The target was an N-acetyltransferase from Rhodobacterales.

Target sequence: MKCQIDYADPTHPQITELLRQSHNLMDELFPDETNNYLEIEALLDKAVHFFAAQDINGKYVGCGAFVLFSDYAEIKSMFVDPNYRGKRIGDALLVHMLGTMADNSVPVVRLETGTLLKSALNLYRKHGFQYCDAFAHYTENNYSVFMEKKLII

Starting minibinder: MPRLDLSGLSPELRALVRLLMRRAREQGVDERDIRRVVASVLAFAAARTGRGHDLSVVSPDAFRLQLLQAVSARDRRARRAARALYRAFRESE

In silico complex, binder last:
Amino acid sequence: MKCQIDYADPTHPQITELLRQSHNLMDELFPDETNNYLEIEALLDKAVHFFAAQDINGKYVGCGAFVLFSDYAEIKSMFVDPNYRGKRIGDALLVHMLGTMADNSVPVVRLETGTLLKSALNLYRKHGFQYCDAFAHYTENNYSVFMEKKLII
Amino acid sequence: MPRLDLSGLSPELRALVRLLMRRAREQGVDERDIRRVVASVLAFAAARTGRGHDLSVVSPDAFRLQLLQAVSARDRRARRAARALYRAFRESE
Repeated sequence: MKCQIDYADPTHPQITELLRQSHNLMDELFPDETNNYLEIEALLDKAVHFFAAQDINGKYVGCGAFVLFSDYAEIKSMFVDPNYRGKRIGDALLVHMLGTMADNSVPVVRLETGTLLKSALNLYRKHGFQYCDAFAHYTENNYSVFMEKKLII
Repeated sequence: MPRLDLSGLSPELRALVRLLMRRAREQGVDERDIRRVVASVLAFAAARTGRGHDLSVVSPDAFRLQLLQAVSARDRRARRAARALYRAFRESE
């Protein structure tokens, strides 16, 4: 499926709906939900690079972000509309973000994802991510998988 | 409760951290959780400088970035404290 990936506003109504669907999925797989308002405020931080995918009609069908730290980037908020799964929209989002990280001279990208999110794990492995230990403030636990990819200097 | 030693911070960051902790307490966040998150954020921010545990080189922006990472922590208590601290930070800008 042909789609356009670009920087996007996480407060756009169609995008907030995507984020809500992502949050509901996390609630089904993990027991706790927290304040969604604060999550959107964090996505507006100047260190956050937020992207969305639009279909040919301009409908937002996926999103993803990375937070740019001084020595690495962390991928956050990856989600594709379930009705648009299997169309490589997640691949397109990830490739676009990796390109943007390379343009910012990012030496390594890391992520945390849920152990039950197998399509996400397959996506990251396909793009050269490898398992790693918990990083930053994260701790090892039964719900999380941590992955990293060293980027070409 | 582990003691939180802020004496190694720059004067600017020490004042900011004290303000953020006071604001988080006013939001009803448990002092133990606040101290744990602040200690963790400072430790990781300092480690990223390559200076190990030298807190004097941690800037307010480095603290903010590390705090931003903590707002999505899976541990509910850490996440609540981090979000309160982050909200206070944004309000102080």

All structures and binding effects described here were predicted by computation, and none was measured in an experiment.

The first variant carried R74G, in the binder's loop between helices 3 and 4, where the arginine had formed a salt bridge with target E112. Computed binding went up sharply, making this the best design so far. G74 formed a backbone-to-backbone hydrogen bond with target H137. Binder S40 and Q69 also gained hydrogen bonds to that histidine, with Q69 reaching its backbone too and letting go of target Y72. Glycine's small size and flexibility probably let the loop settle against H137.

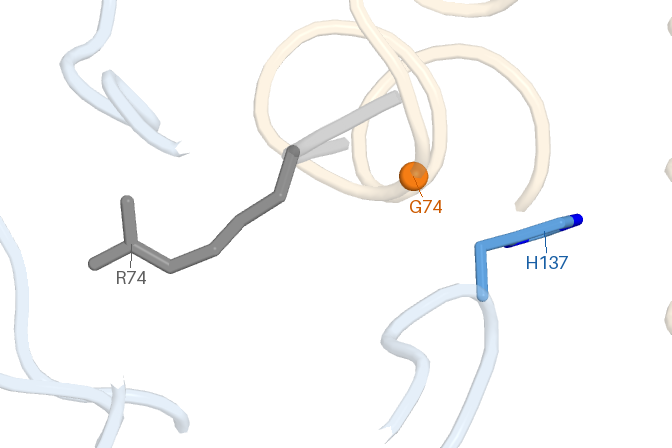
R74G beside target H137, with the old binder laid onto the new pose, the old side chain in gray, the new residue in orange and the target in blue. These views use one predicted model apiece and draw its polar contacts as dashes; a bond that most other predictions lack is treated as absent in the text.

On that background came A70E/Y86Q. Binder A70, in helix 3, had rested on target H137, while Y86, in helix 4, had lain against target E41, A42 and D45 and hydrogen-bonded to D45. The pair was predicted to weaken binding greatly. No reliable pose emerged, so crowding at H137 and loss of the aromatic contact both remained possible causes.

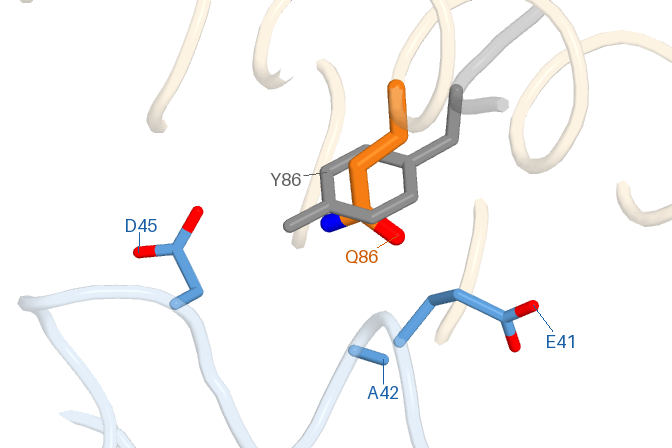
Y86Q with target E41, A42 and D45.

G74K replaced the loop glycine that bonded to the backbone of target H137. This variant was predicted to bind far more weakly. The lysine only grazed target F30, E112 and S144, and the hydrogen bonds from binder positions 40, 69 and 74 to H137 disappeared. Q69 returned to target Y72, suggesting that a long side chain here restored the starting arrangement.

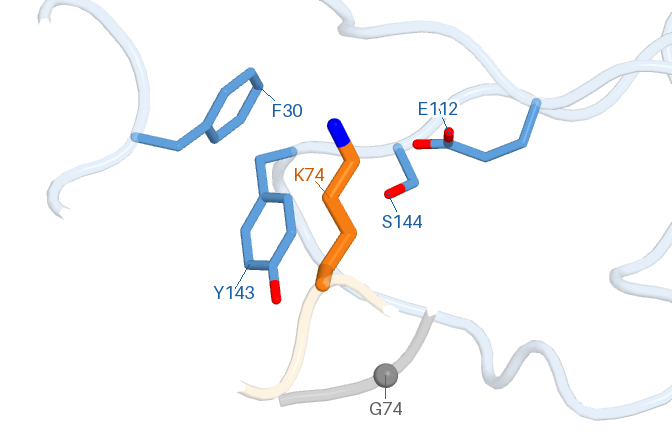
G74K with target F30, E112, Y143 and S144, the old binder laid onto the new pose.

F44G/L68I changed two hydrophobic binder residues: F44 in helix 2 had contacted target A136 and H137, and L68 in helix 3 had sat against target A42, D45 and V67. Computed binding fell steeply, and the binder could not be placed with confidence. Glycine may have loosened helix 2, or the β-branched isoleucine may have fitted poorly, but their effects could not be separated.

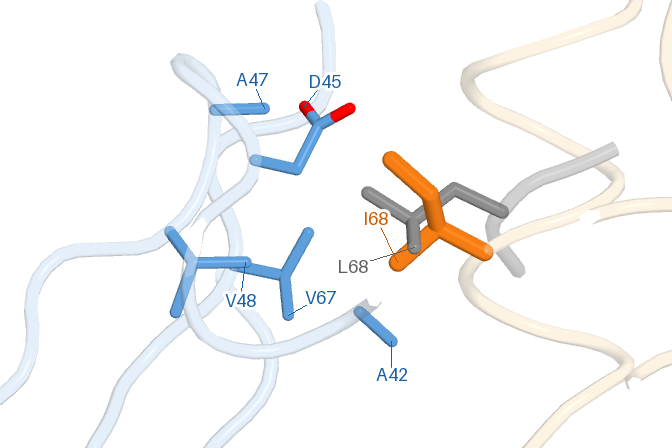
L68I among target A42, D45, A47, V48 and V67.

R79Y replaced a helix 4 arginine that hydrogen-bonded to the backbone of target D32, E33 and N35. Predicted binding was essentially unchanged, and the mutation was not kept. The tyrosine bonded to target E39 instead, while the bonds from binder S72 to target K76 and from G74 to target H137 were lost. The new contact may have compensated, and the G74 bond itself was apparently dispensable here.

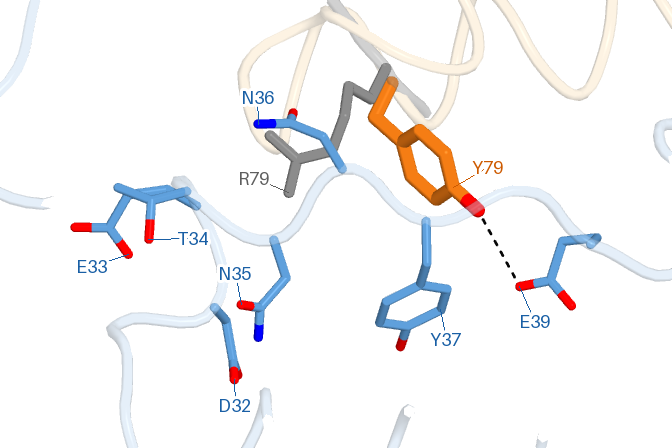
R79Y with target D32 through Y37 and E39.

Next was F44E/R48S/A62S/Q69H, spanning helices 2 and 3. Binder F44 had leaned on target A136 and H137, R48 had paired with target D71, and A62 had no lasting contact. Q69 had touched target F69 and A136 and hydrogen-bonded to target E74 and H137. Together the mutations were predicted to weaken binding. E44 kept the phenylalanine's neighbors, S48 just brushed target S70, S62 stayed out of contact, and binder Q66 gained bonds to H137. H69 kept the E74 bond but lay against H137 without hydrogen-bonding to it, a plausible cost that this variant did not isolate.

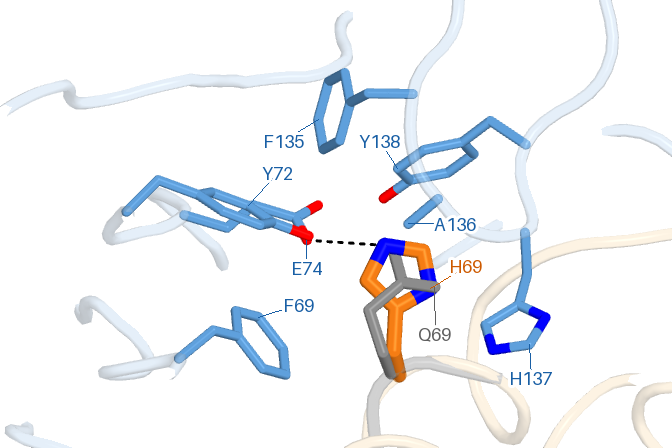
Q69H with target F69, Y72, E74 and F135 through Y138.

R64D reversed a charge on helix 3, where the arginine had formed a salt bridge with target D45 while lying against the like-charged target K46. Computed binding dropped heavily, leaving no trustworthy pose. Losing the bridge and facing D45 with another carboxylate probably outweighed any attraction to K46.

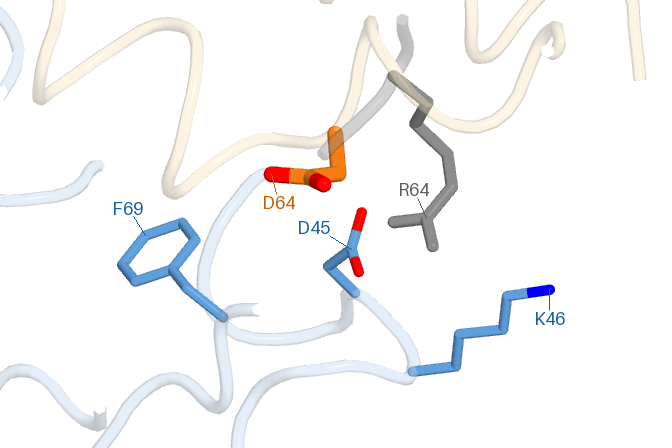
R64D with target D45, K46 and F69, the variant laid onto the earlier design's pose.

A70S added a hydroxyl to the binder alanine resting on target H137. The variant was predicted to bind more weakly. Serine still touched the histidine, but neighboring Q69 traded its bonds to target E74 and H137 for one to target Y72. Even a small polar group here seemed to disturb that network.

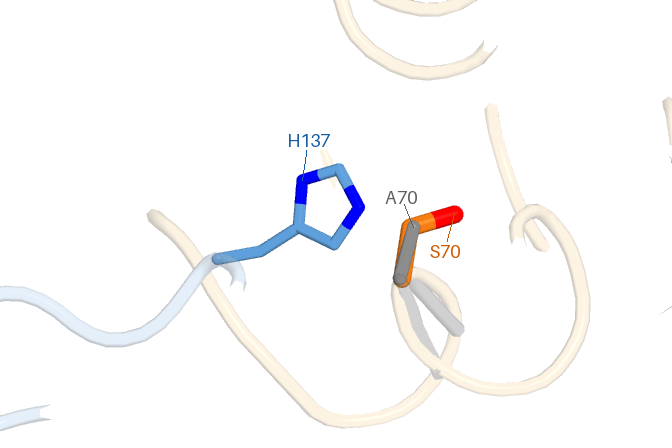
A70S beside target H137.

F44E/R48S/V71S/R76K again altered the helix 2 residues that met target A136, H137 and D71. It also changed V71 in helix 3, which had skimmed target L38, and R76 in helix 4, which had hardly reached target D32 and E33. This combination was predicted to bind more tightly, and all four mutations joined R74G in the best design so far. The new lysine formed a salt bridge with D32, E44 lay on H137, and both serines made only glancing contacts. Binder Q66 gained a bond to H137, while Q69 lost its bond to that side chain but held the backbone. Since F44E/R48S had also appeared in a weaker-predicted variant, the D32 bridge and the retention of Q69 were plausible, unproven reasons for the difference.

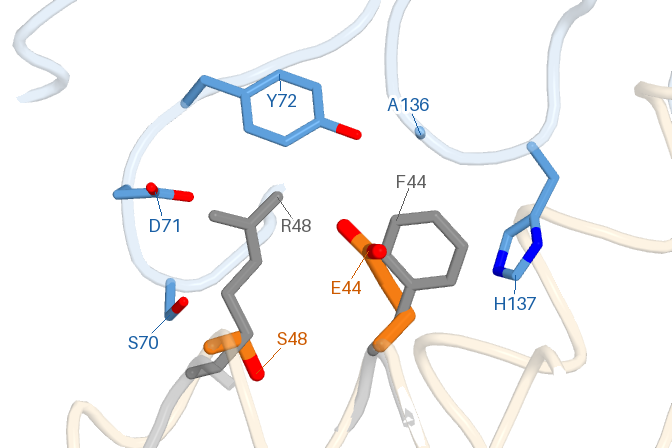
F44E/R48S with target S70, D71, Y72, A136 and H137.

G74K was then tried on this new background, again replacing the glycine bonded to target H137. It was predicted to weaken binding severely. The lysine now touched target N36 and bridged to target E112, and binder R83 and R90 gained salt bridges to target E39 and D45. However, positions 66, 69 and 74 lost their bonds to H137, and the added charge pairs apparently could not make up for that.

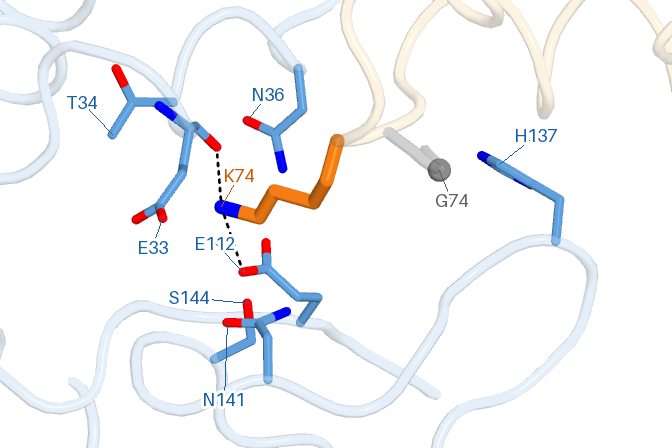
G74K with target E33, T34, N36, E112, H137, N141 and S144.

Y86M replaced the helix 4 tyrosine that covered target A42 and D45 and hydrogen-bonded to D45. Computed binding went down. Methionine scarcely reached D45, suggesting that the site favored the ring, its hydroxyl or both.

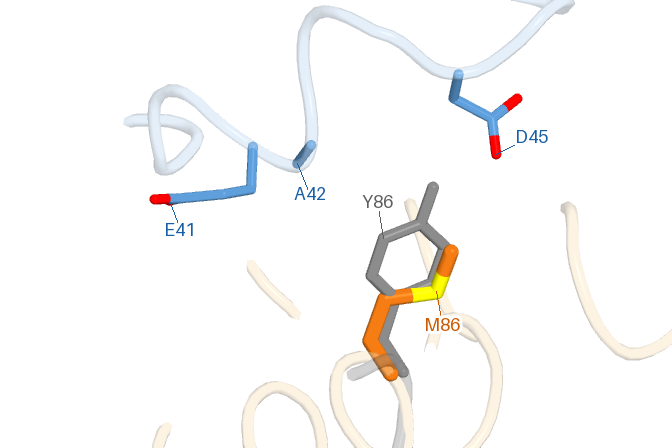
Y86M with target E41, A42 and D45.

D61E lengthened the helix 3 aspartate paired with target K46. Computed binding stayed about level, and the aspartate was retained. Glutamate made only slight contact with K46, so that salt bridge probably contributed little.

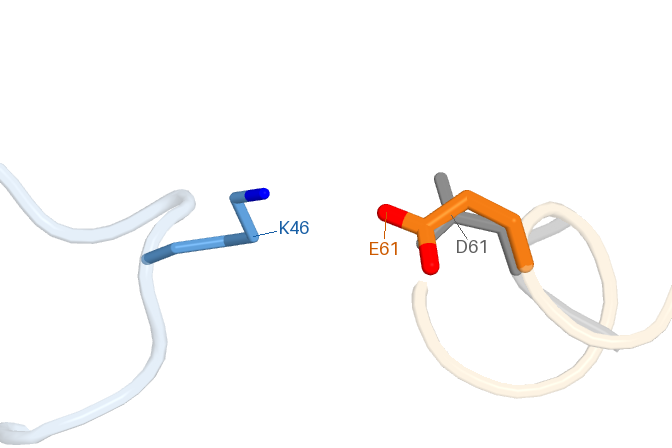
D61E beside target K46.

In R18E/S72G, binder R18 in helix 1 had made no persistent target contact, while S72 at the end of helix 3 had touched target L38 and hydrogen-bonded to target K76. The pair was predicted to strengthen binding, and both mutations were carried forward. E18 remained off the interface, and G72 bonded to target K76 through its backbone. Glycine may have eased the turn into the loop, although an indirect effect of R18E could not be excluded.

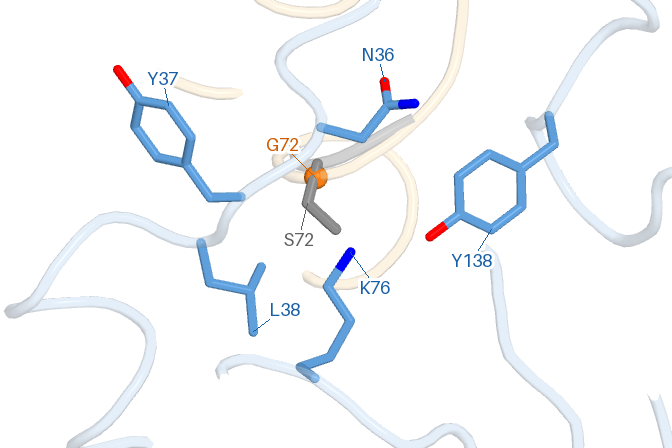
S72G with target N36, Y37, L38, K76 and Y138.

G72Q put a side chain on the glycine whose backbone held target K76. The variant was predicted to bind more weakly. Glutamine touched target L38 and hydrogen-bonded to target E74, K76 and Y138, but binder K76 and R79 lost their hold on target D32. Accommodating the larger residue may have shifted helix 4.

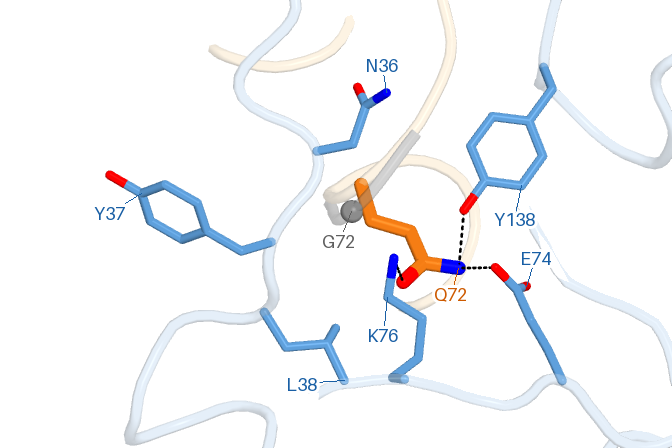
G72Q with target N36, Y37, L38, E74, K76 and Y138.

L65F enlarged the helix 3 leucine lying against target F69. Computed binding went down sharply. Phenylalanine still met F69, and the backbone of binder G72 gained a bond to target Y138, but Q69 lost its bond to the target H137 backbone. The bulkier ring may have nudged helix 3 out of position, though these modest contact changes did not fully explain so large a drop.

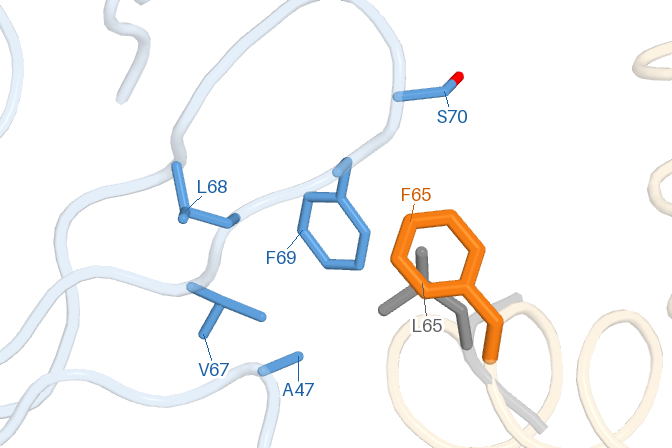
L65F with target A47, V67, L68, F69 and S70.

The best design overall carried R18E/F44E/R48S/V71S/S72G/R74G/R76K. It had a confidently modelled interface and was predicted to bind far more tightly than the starting design.

Final sequence: MPRLDLSGLSPELRALVELLMRRAREQGVDERDIRRVVASVLAEAAASTGRGHDLSVVSPDAFRLQLLQASGAGDKRARRAARALYRAFRESE

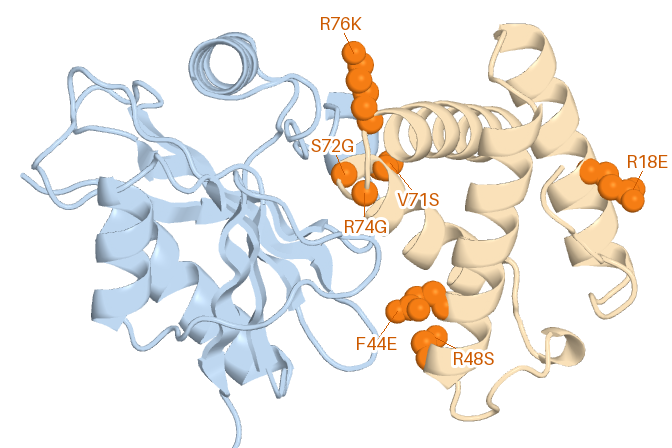
The whole final complex, with the target in pale blue, the binder in pale orange and side chains that differ from the start as orange spheres.

Above all, the predictions favored a close fit around target H137, with glycine at binder position 74, alanine at 70 and glutamine at 69 reaching the histidine's backbone. They also favored leucine at 65 against target F69, and arginine at 64 and tyrosine at 86 against target D45. Glycine at binder position 72 and lysine at 76 were supported only in combinations, while 61 and 79 each tolerated the replacement tried. The predictions disfavored long basic side chains at 74, polar ones at 70, extra bulk at 65 or 72, and an acid at 64. Additional salt bridges or hydrogen bonds did not reliably help when the fit at target H137 or D32 was disturbed.